Minibinder variants against a DUF402 domain-containing protein

The target is a DUF402 domain-containing protein from Bacilli.

Target sequence: MAEWDISSIQSFDKVIERKIRYDSTIVDHNCLLLEADSQSIVLFHKVATTFTMVAEQNKLTIPEGSYTVAYYWRDQPFNLYIWRDENENYLGAYFNIVKNTGFKDNVLFFEDLIIDVVIFPNGEYFILDEDELPQPLAIMENGFVLQSLNTLIEKIDSFLPQLIHNANMNFQHKEIIPLVNTKRFIGKN

Starting binder sequence: MEVTISFRRRRNPFDAGDYDQVLEAEVDVADLGEAAAIGQELLDRYGLSSVDVVIEPSPRARRR

Co-folded model of the target and the binder:
């Protein structure tokens, strides 16, 4: 398992989200730490640009000024973005399929495995980026990607509502946004 | 200036006009360099590869 050293972090620290793309490119994103324990880390960042995801003729628009509550698990083959608008209304969710999630020196890192799942407000989900895979889904990463995707899909209906509720109860914008705007800066865009 | 940044995955790799749109953003920017930087950040954040990034005037832009 990757390193998971949370011994010297504090709530609202700056944490870098480090995505290692499948082509080994590193993508860093400045985030605010909300919560950490031996199994999970929760980060927070602002949506600086209105964007629309498109899946099978369906569109999900996330307006500028929305915020992401991002969940990462030491032992899960996925992480999660929950989008809420500035008034904390749930807009949708987005899972990445990943491996080797770890934490060290205020960097939350993981290896991105290409496949993502977007969940629309009505609960309908779509599997994204299957056509970008360098091998068929069934053999990608010796079957790990398909196994991970199936595990996620089996969990969505019970798991996601609990996490949305958790975000609503524990991560209120009035308490967090002032910290984002002063000294612990979210990643630019 | 108001531009739309479109992220297009070709259905036919040899025909840029035959595509699925997978992401778009509407932005108000000072110049095309700023639009390109925003486009790159969205590519990086959402792991988009094998897409054409097309920057066009927004349909909502007002003309006088």
């Amino acid at each position: 398992m990757a390193e998971w050293d949370i011994s010297s972090i504090q709530s609202f620290d700056k944490v870098i989200e480090r995505k290692i793309r499948y082509d080994s490119t590193i993508v860093d994103h400045n985030c605010l730490l909300l919560e950490a324990d031996s199994q999970s880390i929760v980060l927070f960042h602002k949506v600086a640009t209105t964007f629309t995801m498109v899946a099978e003729q369906n569109k999900l628009t996330i307006p500028e000024g929305s915020y992401t509550v991002a969940y990462y698990w030491r032992d899960q083959p996925f992480n999660l973005y929950i989008w809420r608008d500035e008034n904390e209304n749930y807009l949708g969710a987005y899972f990445n399929i990943v491996k080797n999630t770890g934490f060290k020196d205020n960097v939350l890192f993981f290896e991105d495995l290409i496949i993502d799942v977007v969940i629309f407000p009505n609960g309908e989900y779509f599997i994204l980026d299957e056509d970008e895979l360098p091998q068929p889904l069934a053999i990608m990463e010796n079957g790990f990607v398909l196994q991970s995707l199936n595990t996620l899909i089996e969990k969505i209906d019970s798991f996601l509502p609990q996490l949305i509720h958790n975000a609503n109860m524990n991560f209120q914008h009035k308490e967090i946004i002032p910290l984002v705007n002063t000294k612990r800066f979210i990643g630019k865009n | 200036m108001e531009v739309t940044i479109s992220f297009r995955r070709r259905r036919n790799p040899f025909d840029a006009g035959d595509y699925d749109q997978v992401l778009e953003a509407e932005v108000d920017v000072a110049d095309l360099g700023e639009a390109a930087a925003i486009g790159q950040e969205l590519l990086d954040r959402y792991g988009l590869s094998s897409v054409d990034v097309v920057i066009e005037p927004s349909p909502r832009a007002r003309r006088r």

All structures and changes in binding are computed predictions, and none has been checked by measurement.

The first mutant carries D44→L, which is predicted to enhance affinity for the target. In the binder's helix, D44 forms a salt bridge with target R21, a backbone hydrogen bond to target K19, and a packing contact with target V27. Leucine gives up the salt bridge, moves the backbone bond to R21, and lies against both R21 and V27. Nonpolar contact with the arginine's long stem may repay the lost charge pair. This mutant becomes the parent, the design on which further substitutions are made.

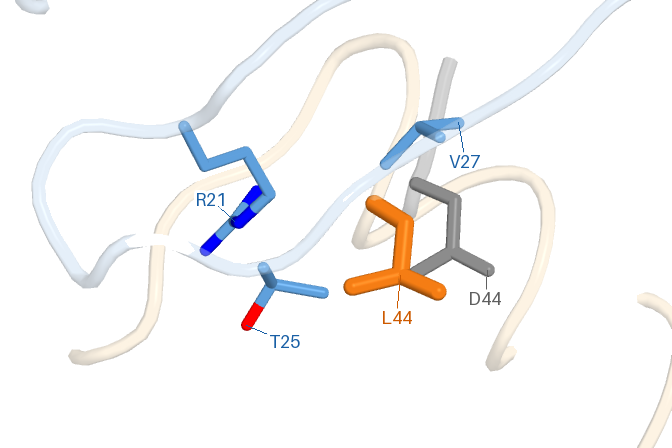
D44→L beside target R21, T25 and V27, with the old side chain in gray, the new one in orange and target residues in blue. Each close-up shows one of several predicted models, with close polar atoms joined by dashes; the text follows the consensus of the predictions, so the two can differ.

Given V22→F/E26→S/L44→S/L48→K, the mutant is expected to fall short of the parent in binding. Binder K48 gains salt bridges with target D112, D116 and D129 but sits near the like charge of target K19. Binder S44 trades packing against target R21 and V27 for polar contacts, S26 loses a backbone bond to target T50, and F22 keeps the one to target V54. The losses may outweigh the new charge pairs, though no single substitution can be blamed.

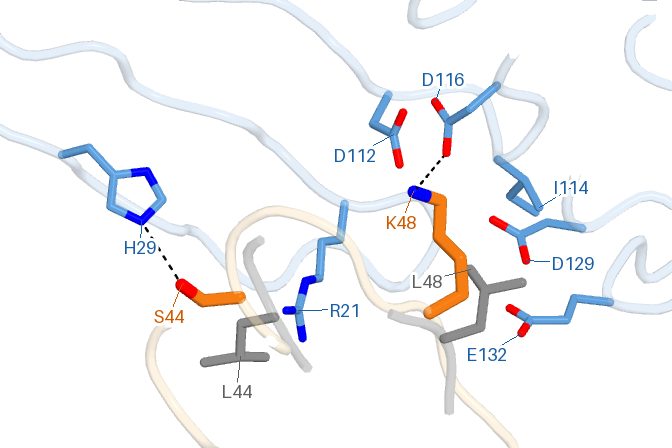
L48→K and L44→S, with target R21, H29, D112, D116 and D129 among the residues drawn.

R45→N is predicted to be unfavorable for binding. Asparagine keeps the backbone bond to target K19 and the hydrogen bond to target H29, but it no longer rests against that histidine as arginine does. This suggests that the length of the side chain matters as well as its polar tip.

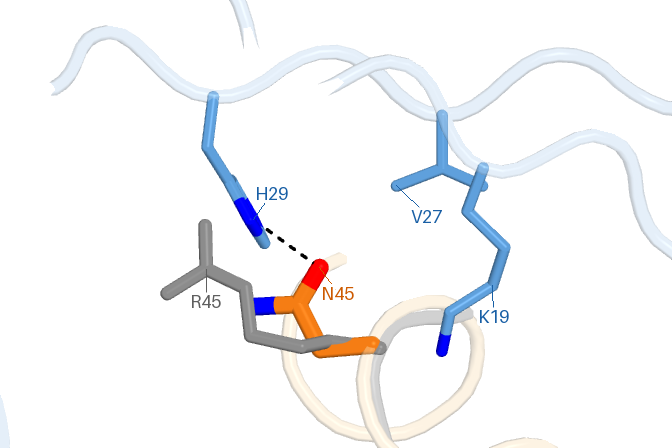
R45→N near target K19, V27 and H29.

Modelled binding under L44→A is impaired. Alanine still reaches target V27 but loses the packing and backbone bond with target R21, and binder E26 loses its backbone bond to target T50. A methyl group is probably too small to cover the surface that leucine does. The parent keeps L44.

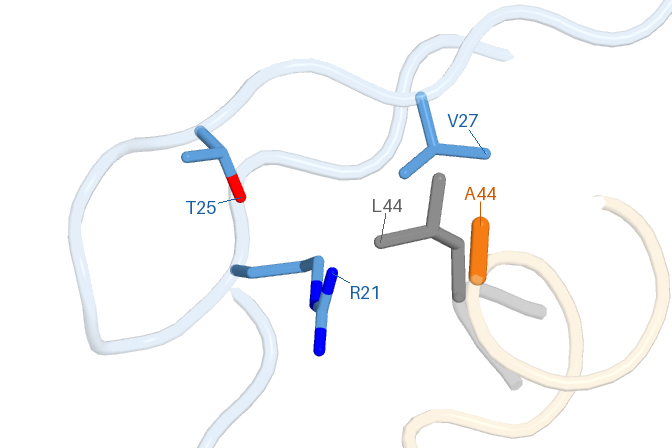
L44→A next to target R21, T25 and V27.

According to the prediction, the E26→F/L42→I/Y46→N/L48→V mutant binds far worse than the parent. It cannot be placed reliably on the target, so its contacts are unknown. In the parent, binder Y46 nestles among target F51, M53, W83 and Y94. A small polar asparagine would suit that hydrophobic pocket poorly, which is a plausible cause, although the other substitutions may share the responsibility.

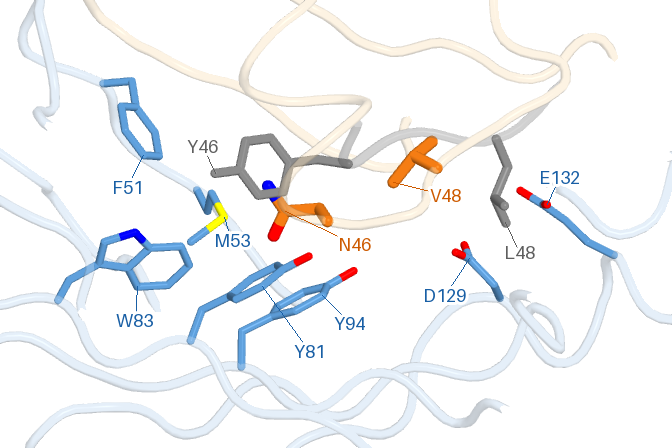
Y46→N and L48→V with target F51, M53, Y81, W83, Y94, D129 and E132.

The I38→V substitution is computed to be roughly neutral for affinity. At this position in the binder's helix, both side chains only graze target T49, so removing a methyl group appears to cost little. The parent is unchanged.

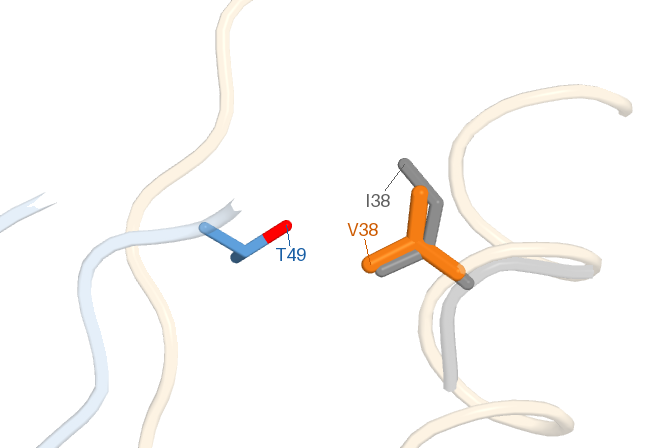
I38→V beside target T49.

With E24→N/L43→Y/G47→Q/S50→R, the mutant is expected to bind less well than the parent. Binder positions 24 and 43 keep their backbone bonds to target T52 and R21, respectively. In the binder's loop, Q47 adds a hydrogen bond to target D112, and R50 leans against target E132. These apparent gains do not explain the decline, and none of the substitutions is kept.

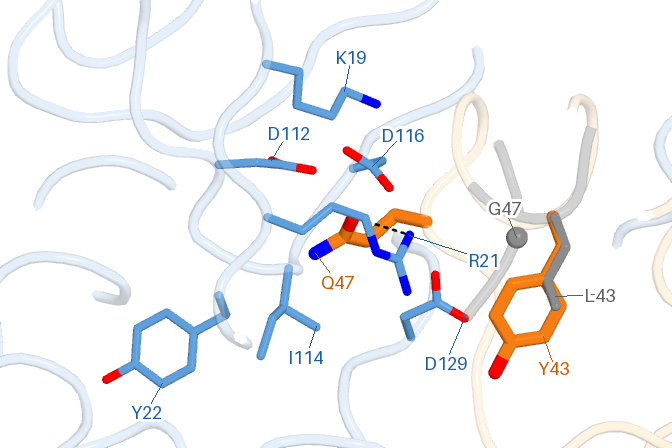
G47→Q and L43→Y amid target residues including K19, R21, Y22 and D112.

Q21→V is predicted to be about neutral for binding. This position on the binder's second strand makes only glancing contact with target V54, whether it holds glutamine or valine, so there seems to be little to gain or lose. The parent still carries D44→L alone.

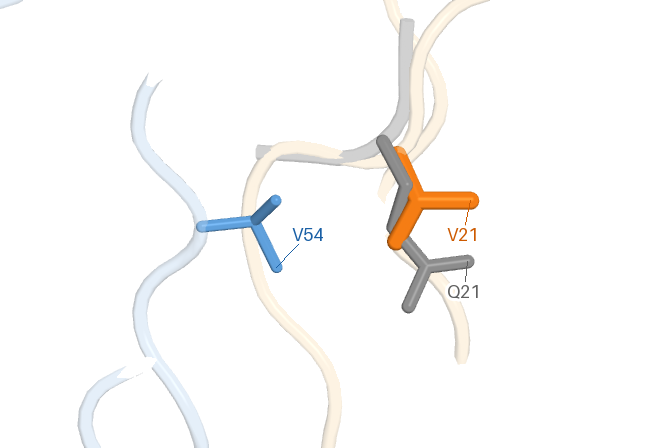
Q21→V alongside target V54.

Under Q21→V/V27→P/L44→D/S49→P, predicted binding improves. Binder D44 regains its salt bridge with target R21, and P49 settles against target E132, while binder V21 and P27 stay at the fringe. Elsewhere, binder L23 meets target F51, and binder E24 gains packing with target T52 and a salt bridge with target K59. Hydrogen bonds from binder E26 to target T50 and from binder R45 to target H29 are lost.

Since Q21→V alone is neutral and aspartate ranks below leucine in the starting background, the prolines are plausible contributors, perhaps by stiffening their loops. Neither is tested alone. The whole set is carried forward as the new parent.

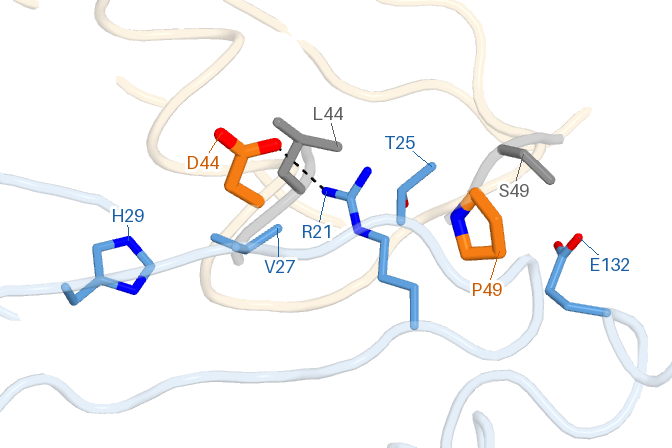
L44→D and S49→P with target R21, T25, V27, H29 and E132.

The prediction has the I38→Y/L43→E/D44→F/G47→K mutant binding far worse than the parent. No dependable arrangement of the complex emerges. In the parent, binder I38 rests on target T49 and binder D44 pairs with target R21. Aromatic rings at these positions may crowd the helix against the target, and replacing glycine may strain the following loop, but the effects cannot be separated.

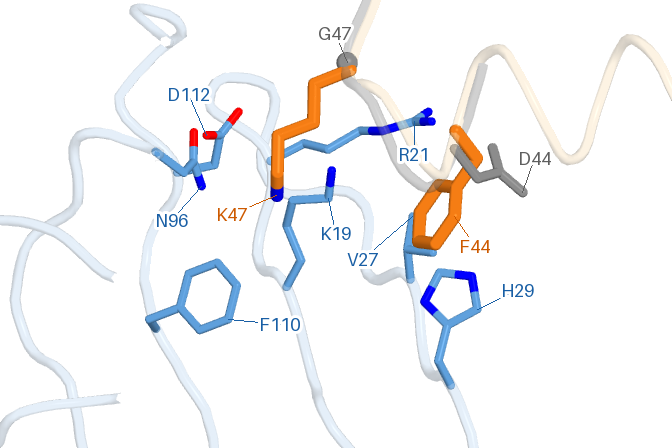
D44→F and G47→K laid onto the parent's pose, near target K19, R21, V27, H29 and D112.

The E26→V substitution sharply reduces predicted affinity, leaving the binder without a trustworthy placement. In the parent, this loop glutamate only brushes target T50, so its contacts do not account for so large a loss. A branched nonpolar residue might disturb the loop just beyond the binder's second strand. E26 stays.

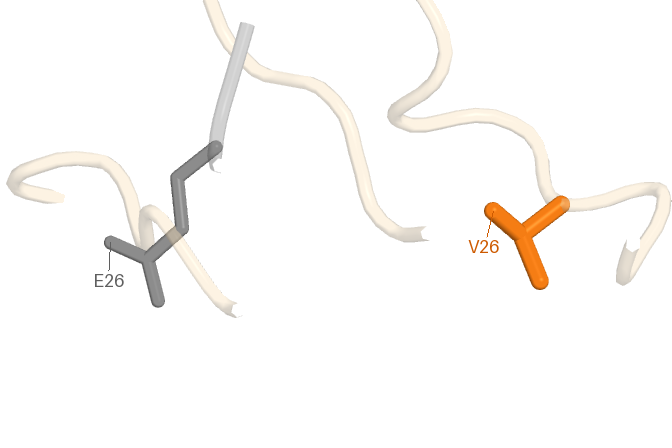
E26→V laid onto the parent's pose, with no target residue close enough to be drawn.

Given V51→L, the mutant is expected to surpass the parent in binding by a wide margin. Valine at this loop position has no steady contact with the target, and leucine only skims target E132. Other contacts shift, however: binder E41 gains a hydrogen bond to target H29, binder D44 a backbone bond to target R21, and binder P49 packing against the same arginine, while binder L23 leaves target F51. The larger side chain probably acts indirectly, adjusting how the loop and helix sit. This mutant becomes the parent.

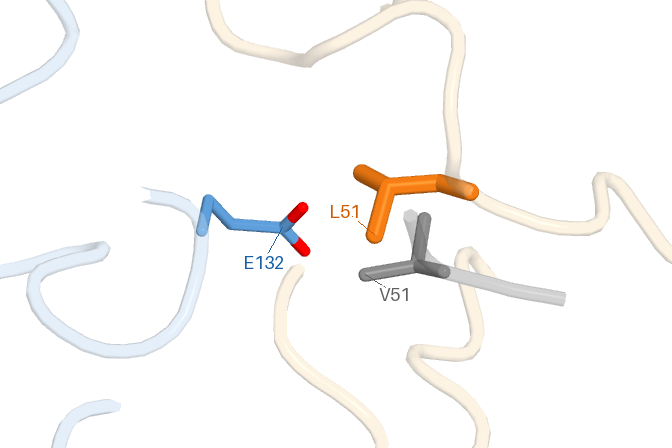
V51→L near target E132.

R9→I/L23→F/E24→G/D44→G is predicted to be strongly unfavorable for binding, and the mutant's position on the target is uncertain. In the parent, R9 on the binder's first strand forms salt bridges with the acidic cluster of target D129, D131 and E132, which isoleucine cannot do. The glycines remove side chains that contact target T52, K59 and V27, and they may loosen the strand and helix. Any of these changes, or the added bulk at binder position 23, could contribute.

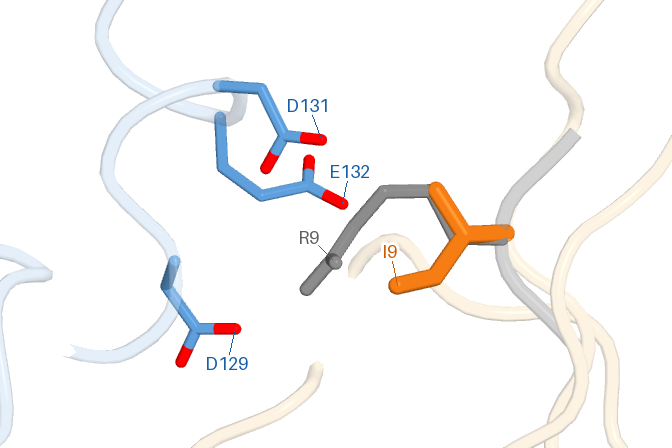
R9→I laid onto the parent's pose beside target D129, D131 and E132.

Computed binding under I38→A is essentially preserved. Alanine gives up most of the contact with target T49, while binder E26 regains its backbone bond to target T50 and binder E24 shifts its packing from target T52 to V54. Together with the valine result, this suggests that contact with T49 contributes little. The parent retains I38.

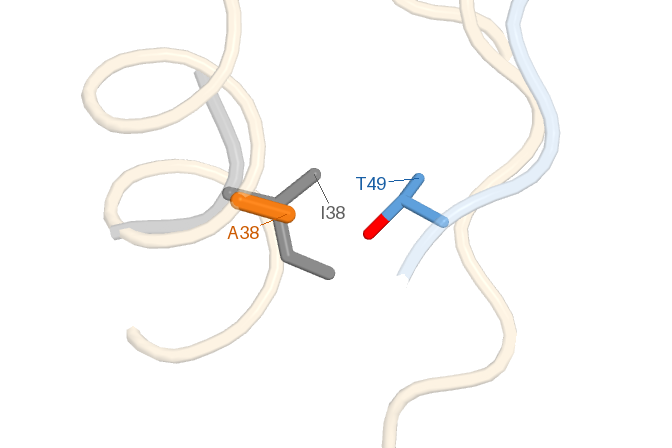
I38→A next to target T49.

According to the prediction, the L23→K mutant binds far worse than the parent, and no reliable complex is obtained. Binder L23 lies against target M53, in the middle of a strand that pairs with the target's backbone at T52 and V54. Lysine would bring a charge onto this nonpolar surface, and the cost of burying it may disrupt the pairing.

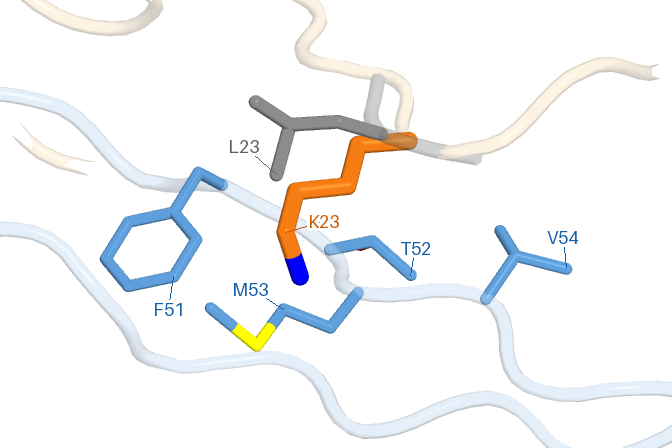
L23→K laid onto the parent's pose along target F51, T52, M53 and V54.

The L23→M substitution leaves predicted affinity about the same. Methionine contacts target F51 where leucine contacts target M53, and binder Y46 gains a backbone hydrogen bond to target Y94. Set against the lysine result, this implies that the position needs hydrophobic character more than one exact shape. L23 stays in the parent.

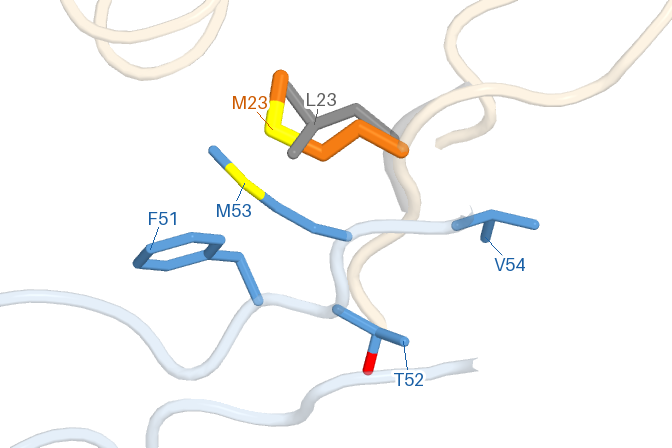
L23→M beside target F51, T52, M53 and V54.

E41→L is computed to be highly unfavorable for binding, with no credible docking of the mutant. Leucine cannot make the hydrogen bond that this helix glutamate forms with target H29. Earlier parents dock without that bond, so its loss may be only part of the explanation, and the glutamate could also help the binder hold its shape. The substitution is dropped.

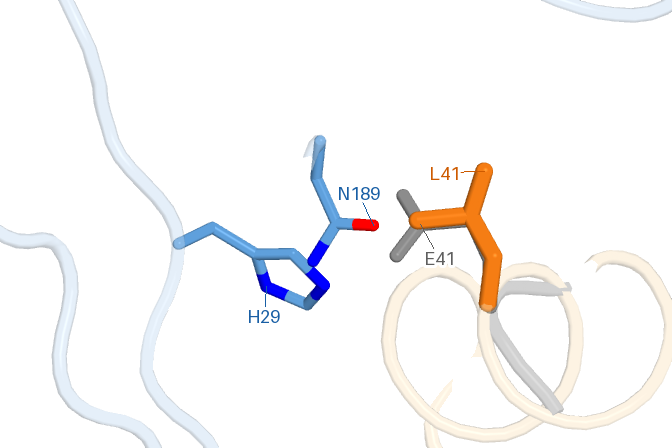
E41→L laid onto the parent's pose, with target H29 and N189.

The best design of the series carries Q21→V/V27→P/S49→P/V51→L relative to the start, with position 44 back at aspartate. It is predicted to bind far better than the starting binder, and its interface is modelled with confidence.

Final binder sequence: MEVTISFRRRRNPFDAGDYDVVLEAEPDVADLGEAAAIGQELLDRYGLPSLDVVIEPSPRARRR

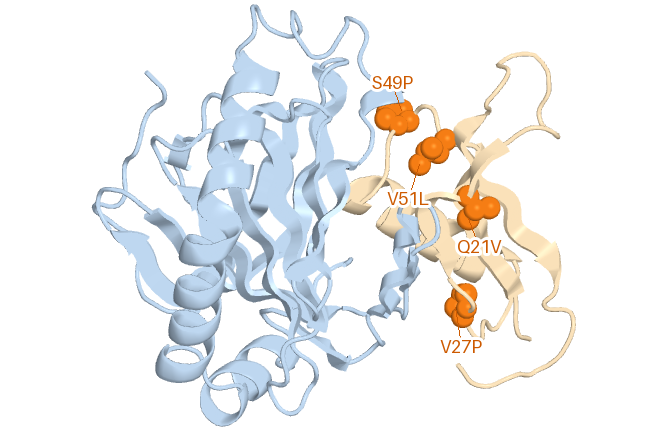
The whole final complex, with the target in pale blue, the binder in pale orange and side chains that differ from the start as orange spheres.

The predictions favor a binder that pairs a strand with the target and covers the hydrophobic surface beside it. Binder V22 and E24 make backbone bonds to target V54 and T52, and between them position 23 suits leucine or methionine. From the binder's helix, L42 covers target F51, and the aromatic Y46 fills the pocket of target F51, M53, Y81, W83 and Y94.

Around this core, the favored contacts are largely polar. Binder R9 supplies a positive charge for target D129, D131 and E132, although it, like Y46, is only replaced in combination with other substitutions. Glutamate at binder position 41 and a long arginine at 45 engage target H29. Binder position 44, facing target R21 and V27, accepts aspartate or leucine, with leucine ahead in the one direct comparison. The following loop does best with leucine at 51, in a background with prolines at 27 and 49. Binder position 21 tolerates valine, and 38 tolerates smaller side chains.

The predictions disfavor lysine at binder position 23, valine at 26, leucine at 41, alanine in place of leucine at 44, and asparagine at 45. They also caution against judging a substitution by its own contacts, since mutants with new salt bridges or hydrogen bonds can rank lower, and residues that scarcely reach the target can change predicted binding greatly.